Side-chain replacements in an antibody against an acyl carrier protein

The target was an acyl carrier protein from an Omnitrophica bacterium, and the binder was an antibody Fv. All structures and binding outcomes here were predicted by computation, and none was measured.

Target sequence: MKTDEILHVIYDVIDDFNEEYDDYHLEKNPNTILFGPGRQLDSLGFVNLIVAVEERLCDETGQSLTLADEKAMSRQNSPFRTIATLSEYIQSRLEEQS

Starting design: VH: EVQLVQSGAEVKKPGASVKVSCKASGYTLNSRSFYWVRQAPGQGLEWIGEIHIKDSKTNFNEKFKSRATLTVDTSTSTAYLELSSLRSEDTAVYYCARGVDLEYWGQGTLVTVSS VL: DIQMTQSPSSLSASVGDRVTITCKASQNFYADLAWFQQKPGKAPKGLIYSNSNLQSGVPSRFSGSGSGTDFTLTISSLQPEDFATYYCQQSGILTYTFGQGTKVEIK

Here is the predicted structure of the unmutated complex.
């Protein structure tokens, strides 16, 4: 799965989030901050987003990918920092499973 | 303009339960959760848990997970903390808070647990 | 479990002094750190969010800095209304941990 395709999955999840939660307004931009300083999501909102991305990826690829795991989220250079870093992380994880 | 108004002080015996309410008023679109924090007399702040308003998902400090219940009534914009099996060490001021960065705090509810 | 340790636990200072309070995390999680001020009988008040950003209405004499495990709150010129207890608070994924507090007293 190419980075562009992964970005569109994330953006579709963000659209669903923005529609379901009137007070969320996440920008569909590779630099949008998801986690850490400057984030707009609380901890539960962030976890919900990641789980929704996992579910959408499973639907589209047939691969079960667990992104919401404690070790990945606790790394000093978190892959969850922005949409861009998340998409790169997903790509590498999907390639590892193939 | 955002205000969090909590229920009044409570006196309880060990083994009882207490239910503290927190009503949000004003314009509060910046937060998806109610947070609960307590402070024992002369002590620091201790996080209890949070509840996400729209889906009622919860996340607890493990210390309280077995005894704390969080609920929210969206029709009244009111959150509730229920703490069961009370002990004397549960004597504290209980605060609710909102905002991604805990910008808004209730006035606190003193719960006293004594024999 | 992330533990937040503040130093010092108390200090005495005079009006006009520069005050520095540190907060150290037990682990380097990707932390979002806030600072709070609390006066006796009052709820905490937010000062700093996201490590270094001033909350609305907070005087510019307050500043936050740091990253990783080591964070600092600085008051550049202490005022009479700044005598209070200060708490750091770490927001990680599904964890929220307060430091034990630093009491700033009049000398």
């Amino acid at each position: 799965m190419k980075t562009d395709e992964i970005l569109h999955v994330i953006y579709d999840v963000i659209d669903d989030f923005n529609e379901e939660y009137d007070d969320y307004h996440l920008e569909k931009n590779p630099n949008t901050i998801l986690f850490g300083p400057g984030r707009q999501l609380d901890s539960l909102g962030f976890v919900n987003l990641i789980v929704a991305v996992e579910e959408r990826l499973c639907d589209e690829t047939g691969q079960s990918l667990t992104l919401a795991d404690e070790k990945a989220m606790s790394r000093q250079n978190s892959p969850f920092r922005t949409i861009a870093t998340l998409s790169e992380y997903i790509q590498s994880r999907l390639e590892e499973q193939s | 303009e955002v205000q969090l108004v909590q229920s009044g002080a409570e006196v309880k015996k060990p083994g009882a339960s207490v239910k503290v309410s927190c009503k949000a008023s004003g314009y509060t679109l910046n937060s998806r959760s109610f947070y609960w924090v307590r402070q024992a007399p002369g002590q620091g702040l201790e996080w209890i848990g949070e509840i996400h308003i729209k889906d009622s998902k919860t996340n607890f400090n493990e210390k309280f997970k077995s005894r704390a219940t969080l609920t929210v009534d969206t029709s009244t914009s009111t959150a509730y903390l229920e703490l069961s099996s009370l002990r004397s060490e549960d004597t504290a001021v209980y605060y609710c808070a909102r905002g991604v960065d805990l910008e808004y705090w209730g006035q606190g509810t003193l719960v006293t647990v004594s024999s | 479990d992330i533990q937040m340790t503040q130093s010092p636990s108390s200090l005495s200072a005079s009006v006009g002094d520069r005050v520095t309070i540190t907060c150290k995390a037990s682990q380097n999680f990707y932390a979002d750190l806030a600072w709070f001020q609390q006066k006796p009988g009052k709820a905490p008040k937010g000062l700093i969010y996201s490590n270094s950003n001033l909350q609305s209405g907070v005087p510019s004499r307050f500043s936050g800095s740091g990253s990783g495990t080591d964070f600092t709150l600085t008051i550049s010129s202490l005022q009479p209304e700044d005598f209070a207890t200060y708490y750091c608070q770490q927001s990680g994924i599904l964890t929220y941990t307060f430091g034990q507090g630093t009491k700033v007293e009049i000398k």

Numbering is sequential along each chain. In the starting design, heavy-chain Arg32 and Ser33 met the target's acidic Asp23 and Asp42, while the second heavy-chain loop lay against target Tyr21, Leu44 and Asn48. The light chain covered target Phe35, Pro37 and Arg39 and reached Gln76, with its third loop against the helical residues Ser43, Phe46, Val47 and Met73. Each step was compared with the baseline, the best design up to that point.

Step 1. The replacements were heavy-chain arginine 32 to glycine and lysine 54 to glutamate. The arginine had formed a salt bridge with target Asp23, and the lysine had rested on target Tyr21. The variant ranked worse, with no reliable pose. Removing positive charge beside an acidic loop may have been the cost.

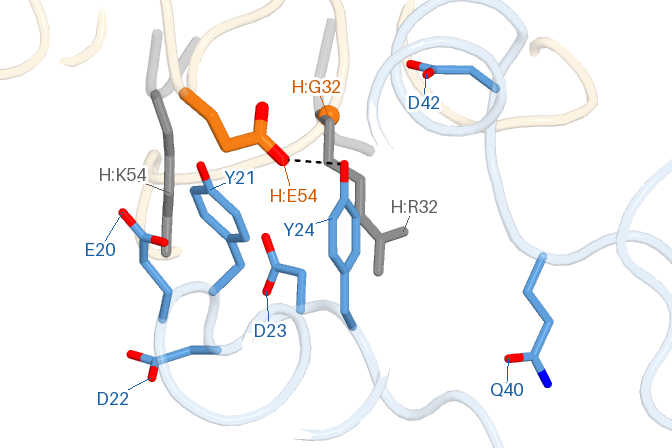
Heavy-chain lysine 54 to glutamate and arginine 32 to glycine near target Tyr21 and Asp23, with old side chains gray, new ones orange and target residues blue. Dashes in these pictures mark polar contacts in a single prediction; a bond that most other predictions lack is treated as absent in the text.

Step 2. Heavy-chain histidine 52 to phenylalanine was paired with heavy-chain lysine 57 to leucine. The histidine had touched target Tyr21 and Leu44, and the lysine had hydrogen-bonded to target Asn48. The ranking held about level, so the baseline stayed. The phenylalanine added target Gly45 and the leucine met target Leu44, perhaps trading a hydrogen bond for nonpolar contact.

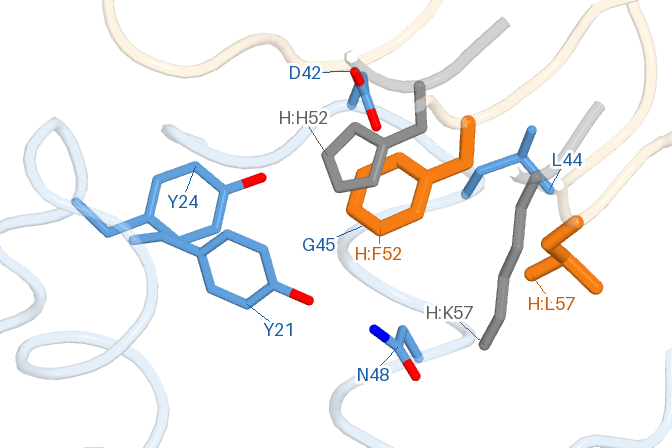
Heavy-chain histidine 52 to phenylalanine and lysine 57 to leucine near target Tyr21, Leu44 and Asn48.

Step 3. This step combined heavy-chain serine 33 to leucine and tyrosine 35 to leucine with light-chain tyrosine 30 to tryptophan. The serine had hydrogen-bonded to target Asp42, which the heavy-chain tyrosine grazed; the light-chain tyrosine had lain against target Phe35, Gln76 and Ser78. The result ranked worse and could not be placed confidently. Leucines may have been poor neighbours for the aspartate.

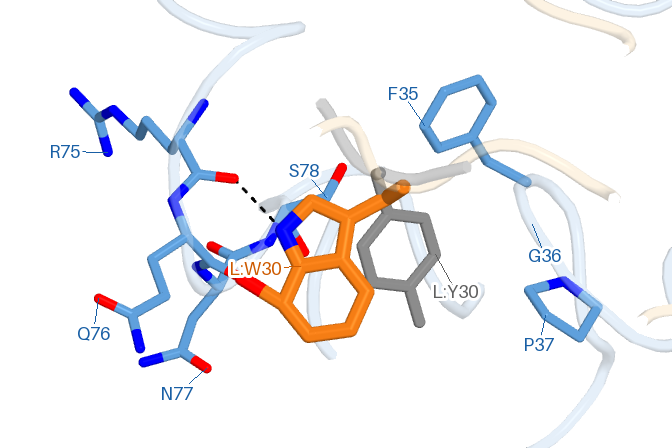
Light-chain tyrosine 30 to tryptophan near target Phe35, Gln76 and Ser78.

Step 4. Heavy-chain arginine 32 to glycine returned, with light-chain asparagine 28 to glutamine and leucine 94 to phenylalanine. The old residues had contacted target Asp23, Gln76, and Ser43 and Val47, respectively. This design ranked worse, its pose uncertain. Losing the arginine was a suspect shared with step 1, but was never tested alone.

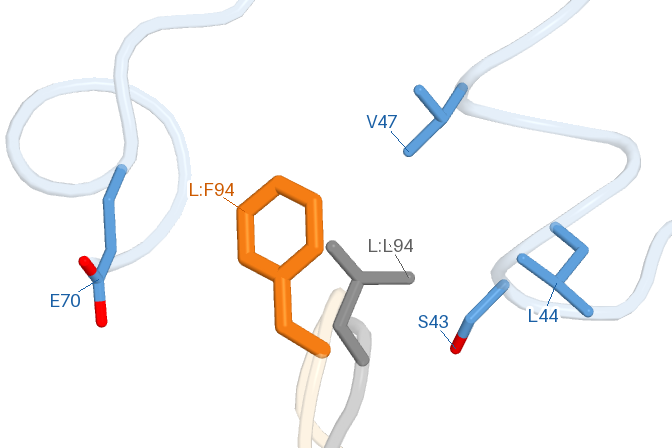
Light-chain leucine 94 to phenylalanine near target Ser43 and Val47.

Step 5. The replacements were heavy-chain asparagine 59 to proline, at a contact with target Leu44, and light-chain asparagine 51 to aspartate, at the fringe of target Pro37. The ranking was essentially unchanged, and neither was kept. The aspartate formed a salt bridge with target Arg75, possibly offset by the proline's lack of contact and a lost hydrogen bond from heavy-chain Ser33 to target Asp42.

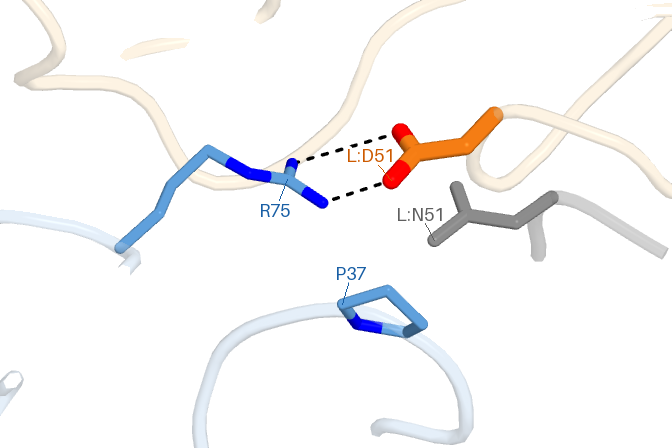
Light-chain asparagine 51 to aspartate near target Pro37 and Arg75.

Step 6. Light-chain asparagine 28 to glutamine came with light-chain isoleucine 93 to asparagine. Position 28 had hydrogen-bonded to target Gln76, while the isoleucine had nestled against target Phe35, Phe46 and Met73. The pair ranked worse and gave no dependable pose. A polar amide probably suited that hydrophobic patch poorly, though the glutamine could have contributed.

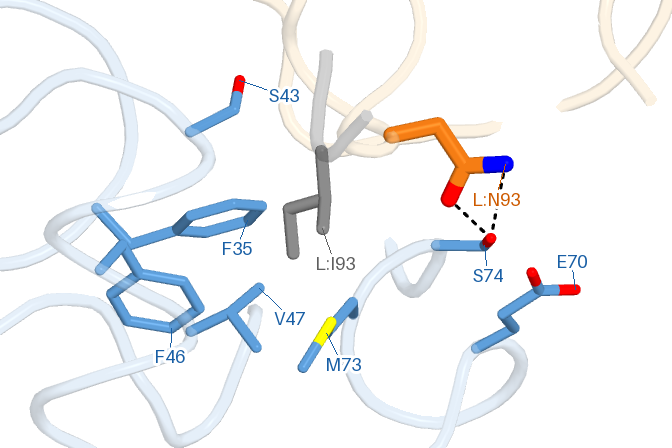
Light-chain isoleucine 93 to asparagine near target Phe35, Phe46 and Met73.

Step 7. Heavy-chain serine 31 to aspartate accompanied light-chain aspartate 32 to leucine. The serine had only brushed target Asp23, and the old aspartate had formed a salt bridge with target Arg39. The design ranked better and became the baseline. Despite the like charge nearby, heavy-chain Asp31 hydrogen-bonded to the backbone of target Asp22 and Asp23, while the leucine covered target Gly36, Pro37 and Arg39. Heavy-chain Arg32 also lost its salt bridge, so backbone bonding and close fit apparently outweighed charge pairing.

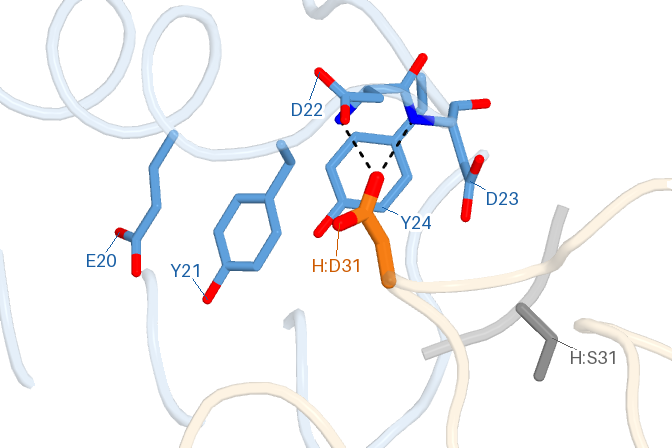
Heavy-chain serine 31 to aspartate near target Tyr21, Asp22 and Asp23, with the old binder laid onto the new pose.

Step 8. Next came heavy-chain aspartate 55 to asparagine and valine 100 to threonine, plus light-chain tyrosine 30 to aspartate. The old residues had contacted, in turn, target Asn48; Arg39, Leu41 and Asp42; and Phe35, Gly36, Gln76 and Ser78. Together the replacements ranked better, and all were carried forward. The asparagine and threonine kept the hydrogen bonds to target Asn48 and Arg39, while the new aspartate only skimmed the surface. These reduced contacts did not explain the gain.

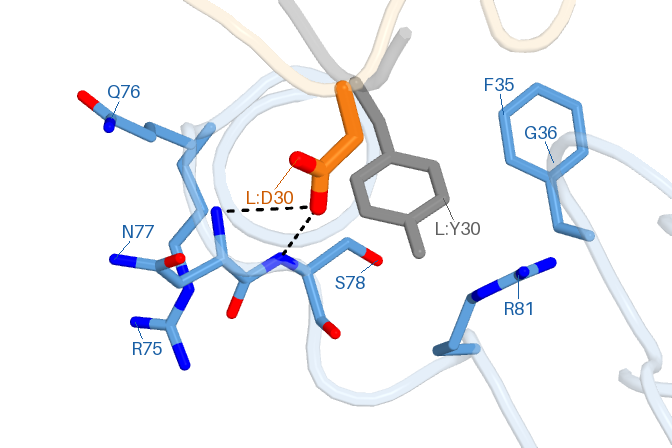
Light-chain tyrosine 30 to aspartate near target Phe35, Arg75 and Gln76.

Step 9. Heavy-chain isoleucine 51 to tryptophan was tried with light-chain isoleucine 93 to tyrosine. The first had grazed target Leu44; the second had sat among target Phe35, Phe46, Met73 and Phe80. The variant ranked far worse, without a credible pose. Either large ring may have crowded its surroundings.

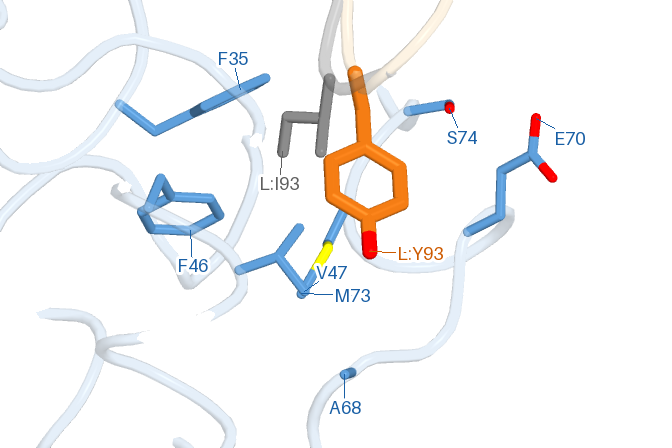
Light-chain isoleucine 93 to tyrosine near target Phe35, Phe46 and Met73.

Step 10. The replacements were heavy-chain aspartate 31 to asparagine and serine 33 to leucine. The aspartate had lain along target Tyr21 to Tyr24, bonding to the backbone, and the serine had bonded to target Asp42. The outcome ranked far worse, and the pose was unresolved. Asparagine accepts hydrogen bonds less strongly than aspartate, which may have mattered, but the leucine had also featured in step 3's decline.

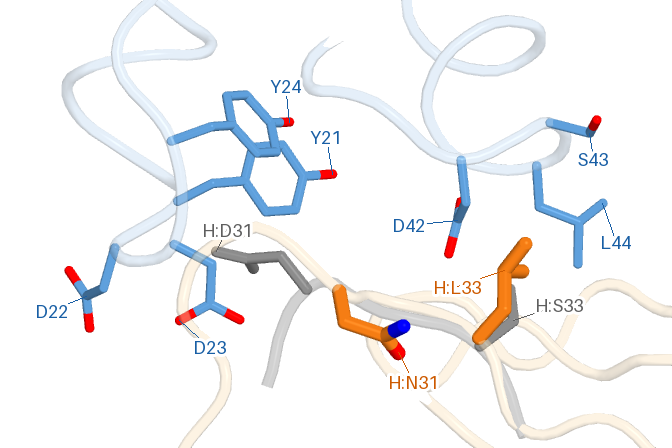
Heavy-chain aspartate 31 to asparagine and serine 33 to leucine near target Asp23 and Asp42, with the variant laid onto the earlier pose.

Step 11. Heavy-chain aspartate 31 to threonine and glutamate 50 to leucine joined light-chain leucine 32 to tyrosine. The old residues had touched the target's Asp23 loop, Leu44 and Pro37 loop, respectively. This combination ranked far worse, with no trustworthy placement. Threonine probably could not reproduce the aspartate's backbone bonds, although three contacts changed at once.

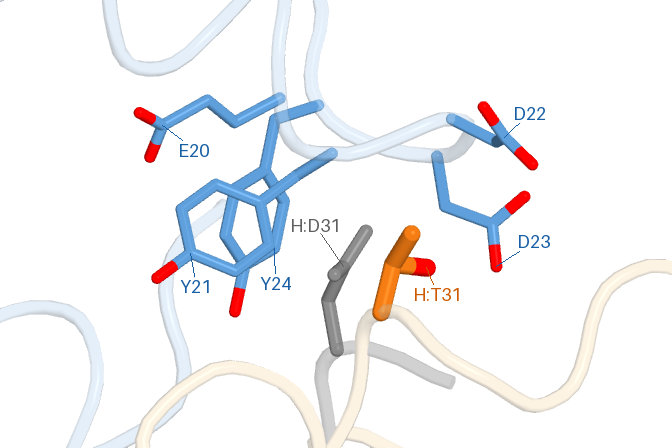
Heavy-chain aspartate 31 to threonine near target Tyr21, Asp22 and Asp23.

Step 12. Heavy-chain histidine 52 to phenylalanine was now paired with light-chain alanine 31 to glycine. The histidine had touched target Leu44, while the alanine had no stable contact. The design ranked better and replaced the baseline. The phenylalanine spanned target Tyr21, Leu44 and Gly45, and heavy-chain Arg32 settled against target Tyr24. Broader nonpolar contact plausibly helped, though step 2 had shown no gain and the glycine, still off the target, may have altered its loop.

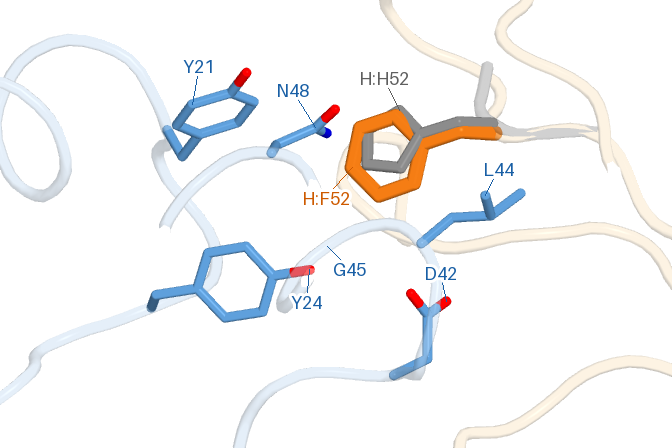
Heavy-chain histidine 52 to phenylalanine near target Tyr21, Leu44 and Gly45.

Step 13. The replacements were heavy-chain leucine 29 to phenylalanine and lysine 57 to leucine, at contacts with target Asp23 and Leu44, respectively. They ranked about even with the baseline and were dropped. The new leucine reached target Val47 as well as Leu44, but the phenylalanine made no lasting contact, so gains and losses may have cancelled.

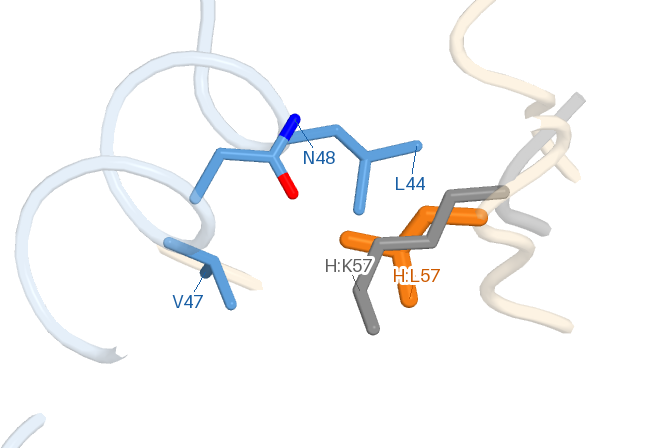
Heavy-chain lysine 57 to leucine near target Leu44 and Val47.

Step 14. Heavy-chain lysine 54 to arginine came with heavy-chain aspartate 101 to tyrosine. The lysine had bonded to the backbone of target Glu20 and rested on Tyr21; the aspartate had formed a salt bridge with target Arg39. The variant ranked far worse. The pose shifted, neither new residue held the target, and heavy-chain Phe52 and Thr100 lost contacts, suggesting that the disruption had spread.

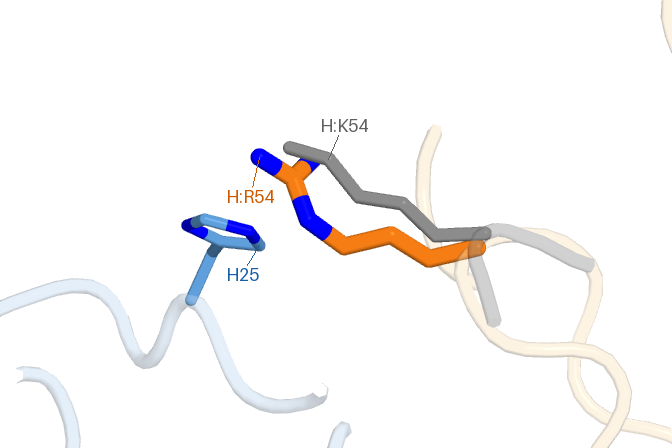
Heavy-chain lysine 54 to arginine with target His25, the old binder laid onto the new pose.

Step 15. Heavy-chain aspartate 31 to glutamate and asparagine 55 to glutamine each lengthened a side chain by one carbon. The originals had hydrogen-bonded to the target's Asp22–Asp23 backbone and to its Asn48, respectively. The pair ranked far worse, and no convincing pose emerged. Since the chemical groups were preserved, reach probably mattered at one or both sites.

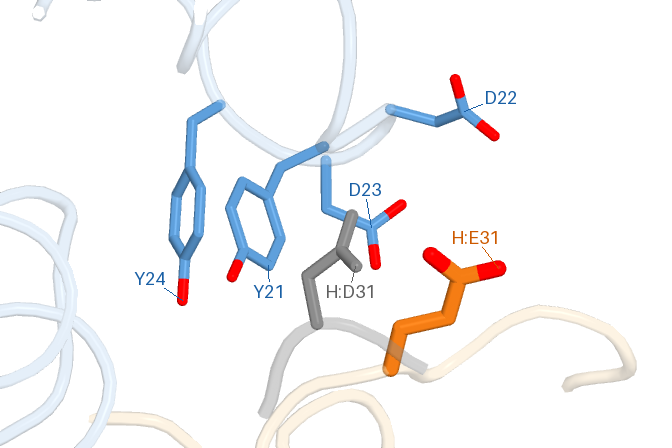
Heavy-chain aspartate 31 to glutamate near target Asp22 and Asp23, with the variant laid onto the earlier pose.

Step 16. Heavy-chain leucine 102 to tryptophan was combined with light-chain asparagine 51 to alanine. The leucine had made no consistent contact, and the asparagine had just skirted target Pro37. The result ranked better and became the baseline. Neither new residue held the target, but heavy-chain Tyr27 gained a hydrogen bond to target Asp23 and light-chain Asp30 met target Phe35. Other bonds disappeared, including heavy-chain Asp101's salt bridge. The benefit was presumably indirect.

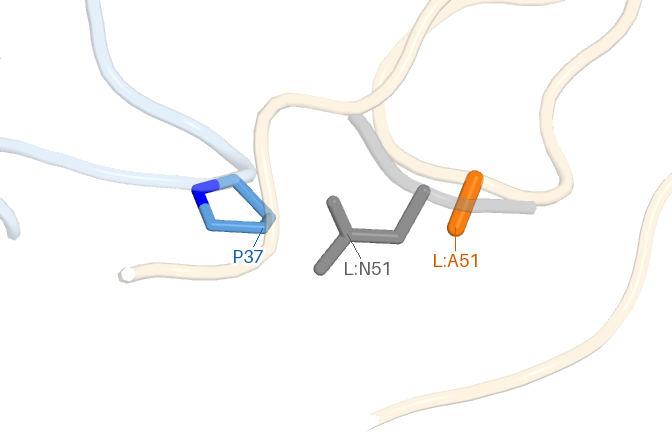
Light-chain asparagine 51 to alanine near target Pro37.

Step 17. Heavy-chain lysine 54 to arginine and aspartate 101 to tyrosine were repeated on the new baseline. The lysine still contacted target Glu20 and Tyr21, but the aspartate no longer engaged the target. The variant ranked worse. The arginine formed a salt bridge with target Asp22 and the tyrosine bonded to the backbone of target Arg39, yet light-chain Ile93 lost target Phe80. That loss and the missing bond to target Glu20 may have outweighed the additions.

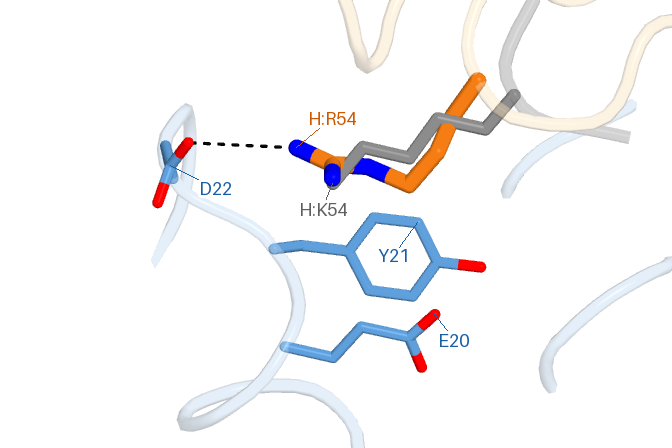
Heavy-chain lysine 54 to arginine near target Glu20, Tyr21 and Asp22.

The best design came from step 16 and carried the replacements of steps 7, 8, 12 and 16. It ranked far better than the start, with a confidently predicted interface.

Final design: VH: EVQLVQSGAEVKKPGASVKVSCKASGYTLNDRSFYWVRQAPGQGLEWIGEIFIKNSKTNFNEKFKSRATLTVDTSTSTAYLELSSLRSEDTAVYYCARGTDWEYWGQGTLVTVSS VL: DIQMTQSPSSLSASVGDRVTITCKASQNFDGLLAWFQQKPGKAPKGLIYSASNLQSGVPSRFSGSGSGTDFTLTISSLQPEDFATYYCQQSGILTYTFGQGTKVEIK

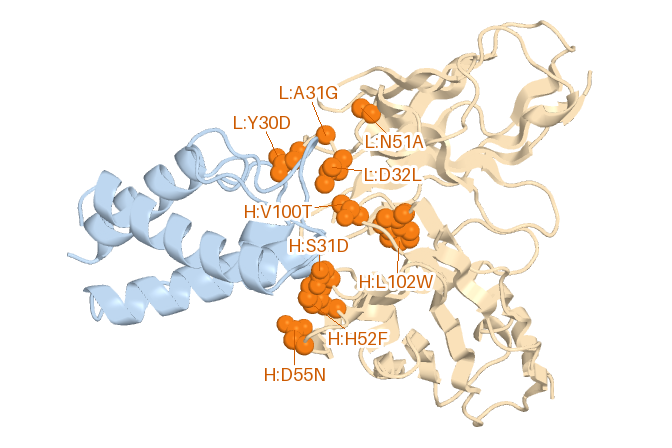
The whole final complex, with the target pale blue, the binder pale orange and side chains that differ from the start as orange spheres.

No replacement was tested alone, so these lessons remain inferences. At the target's Glu20–Tyr24 loop, the predictions favored a short backbone-binding aspartate at heavy-chain 31, supported by heavy-chain Tyr27, Arg32 and Lys54. They favored small polar residues at heavy-chain 33, 55 and 100, facing target Asp42, Asn48 and Arg39. Nonpolar side chains suited three patches: heavy-chain Phe52 against target Tyr21 and Leu44, light-chain Leu32 over target Pro37, and light-chain Ile93 among target Phe35, Phe46, Met73 and Phe80.

The predictions argued against asparagine, threonine or glutamate at heavy-chain 31, glycine at heavy-chain 32, leucine at heavy-chain 33, and an amide or large ring at light-chain 93. They favored close fit and backbone hydrogen bonds over added salt bridges.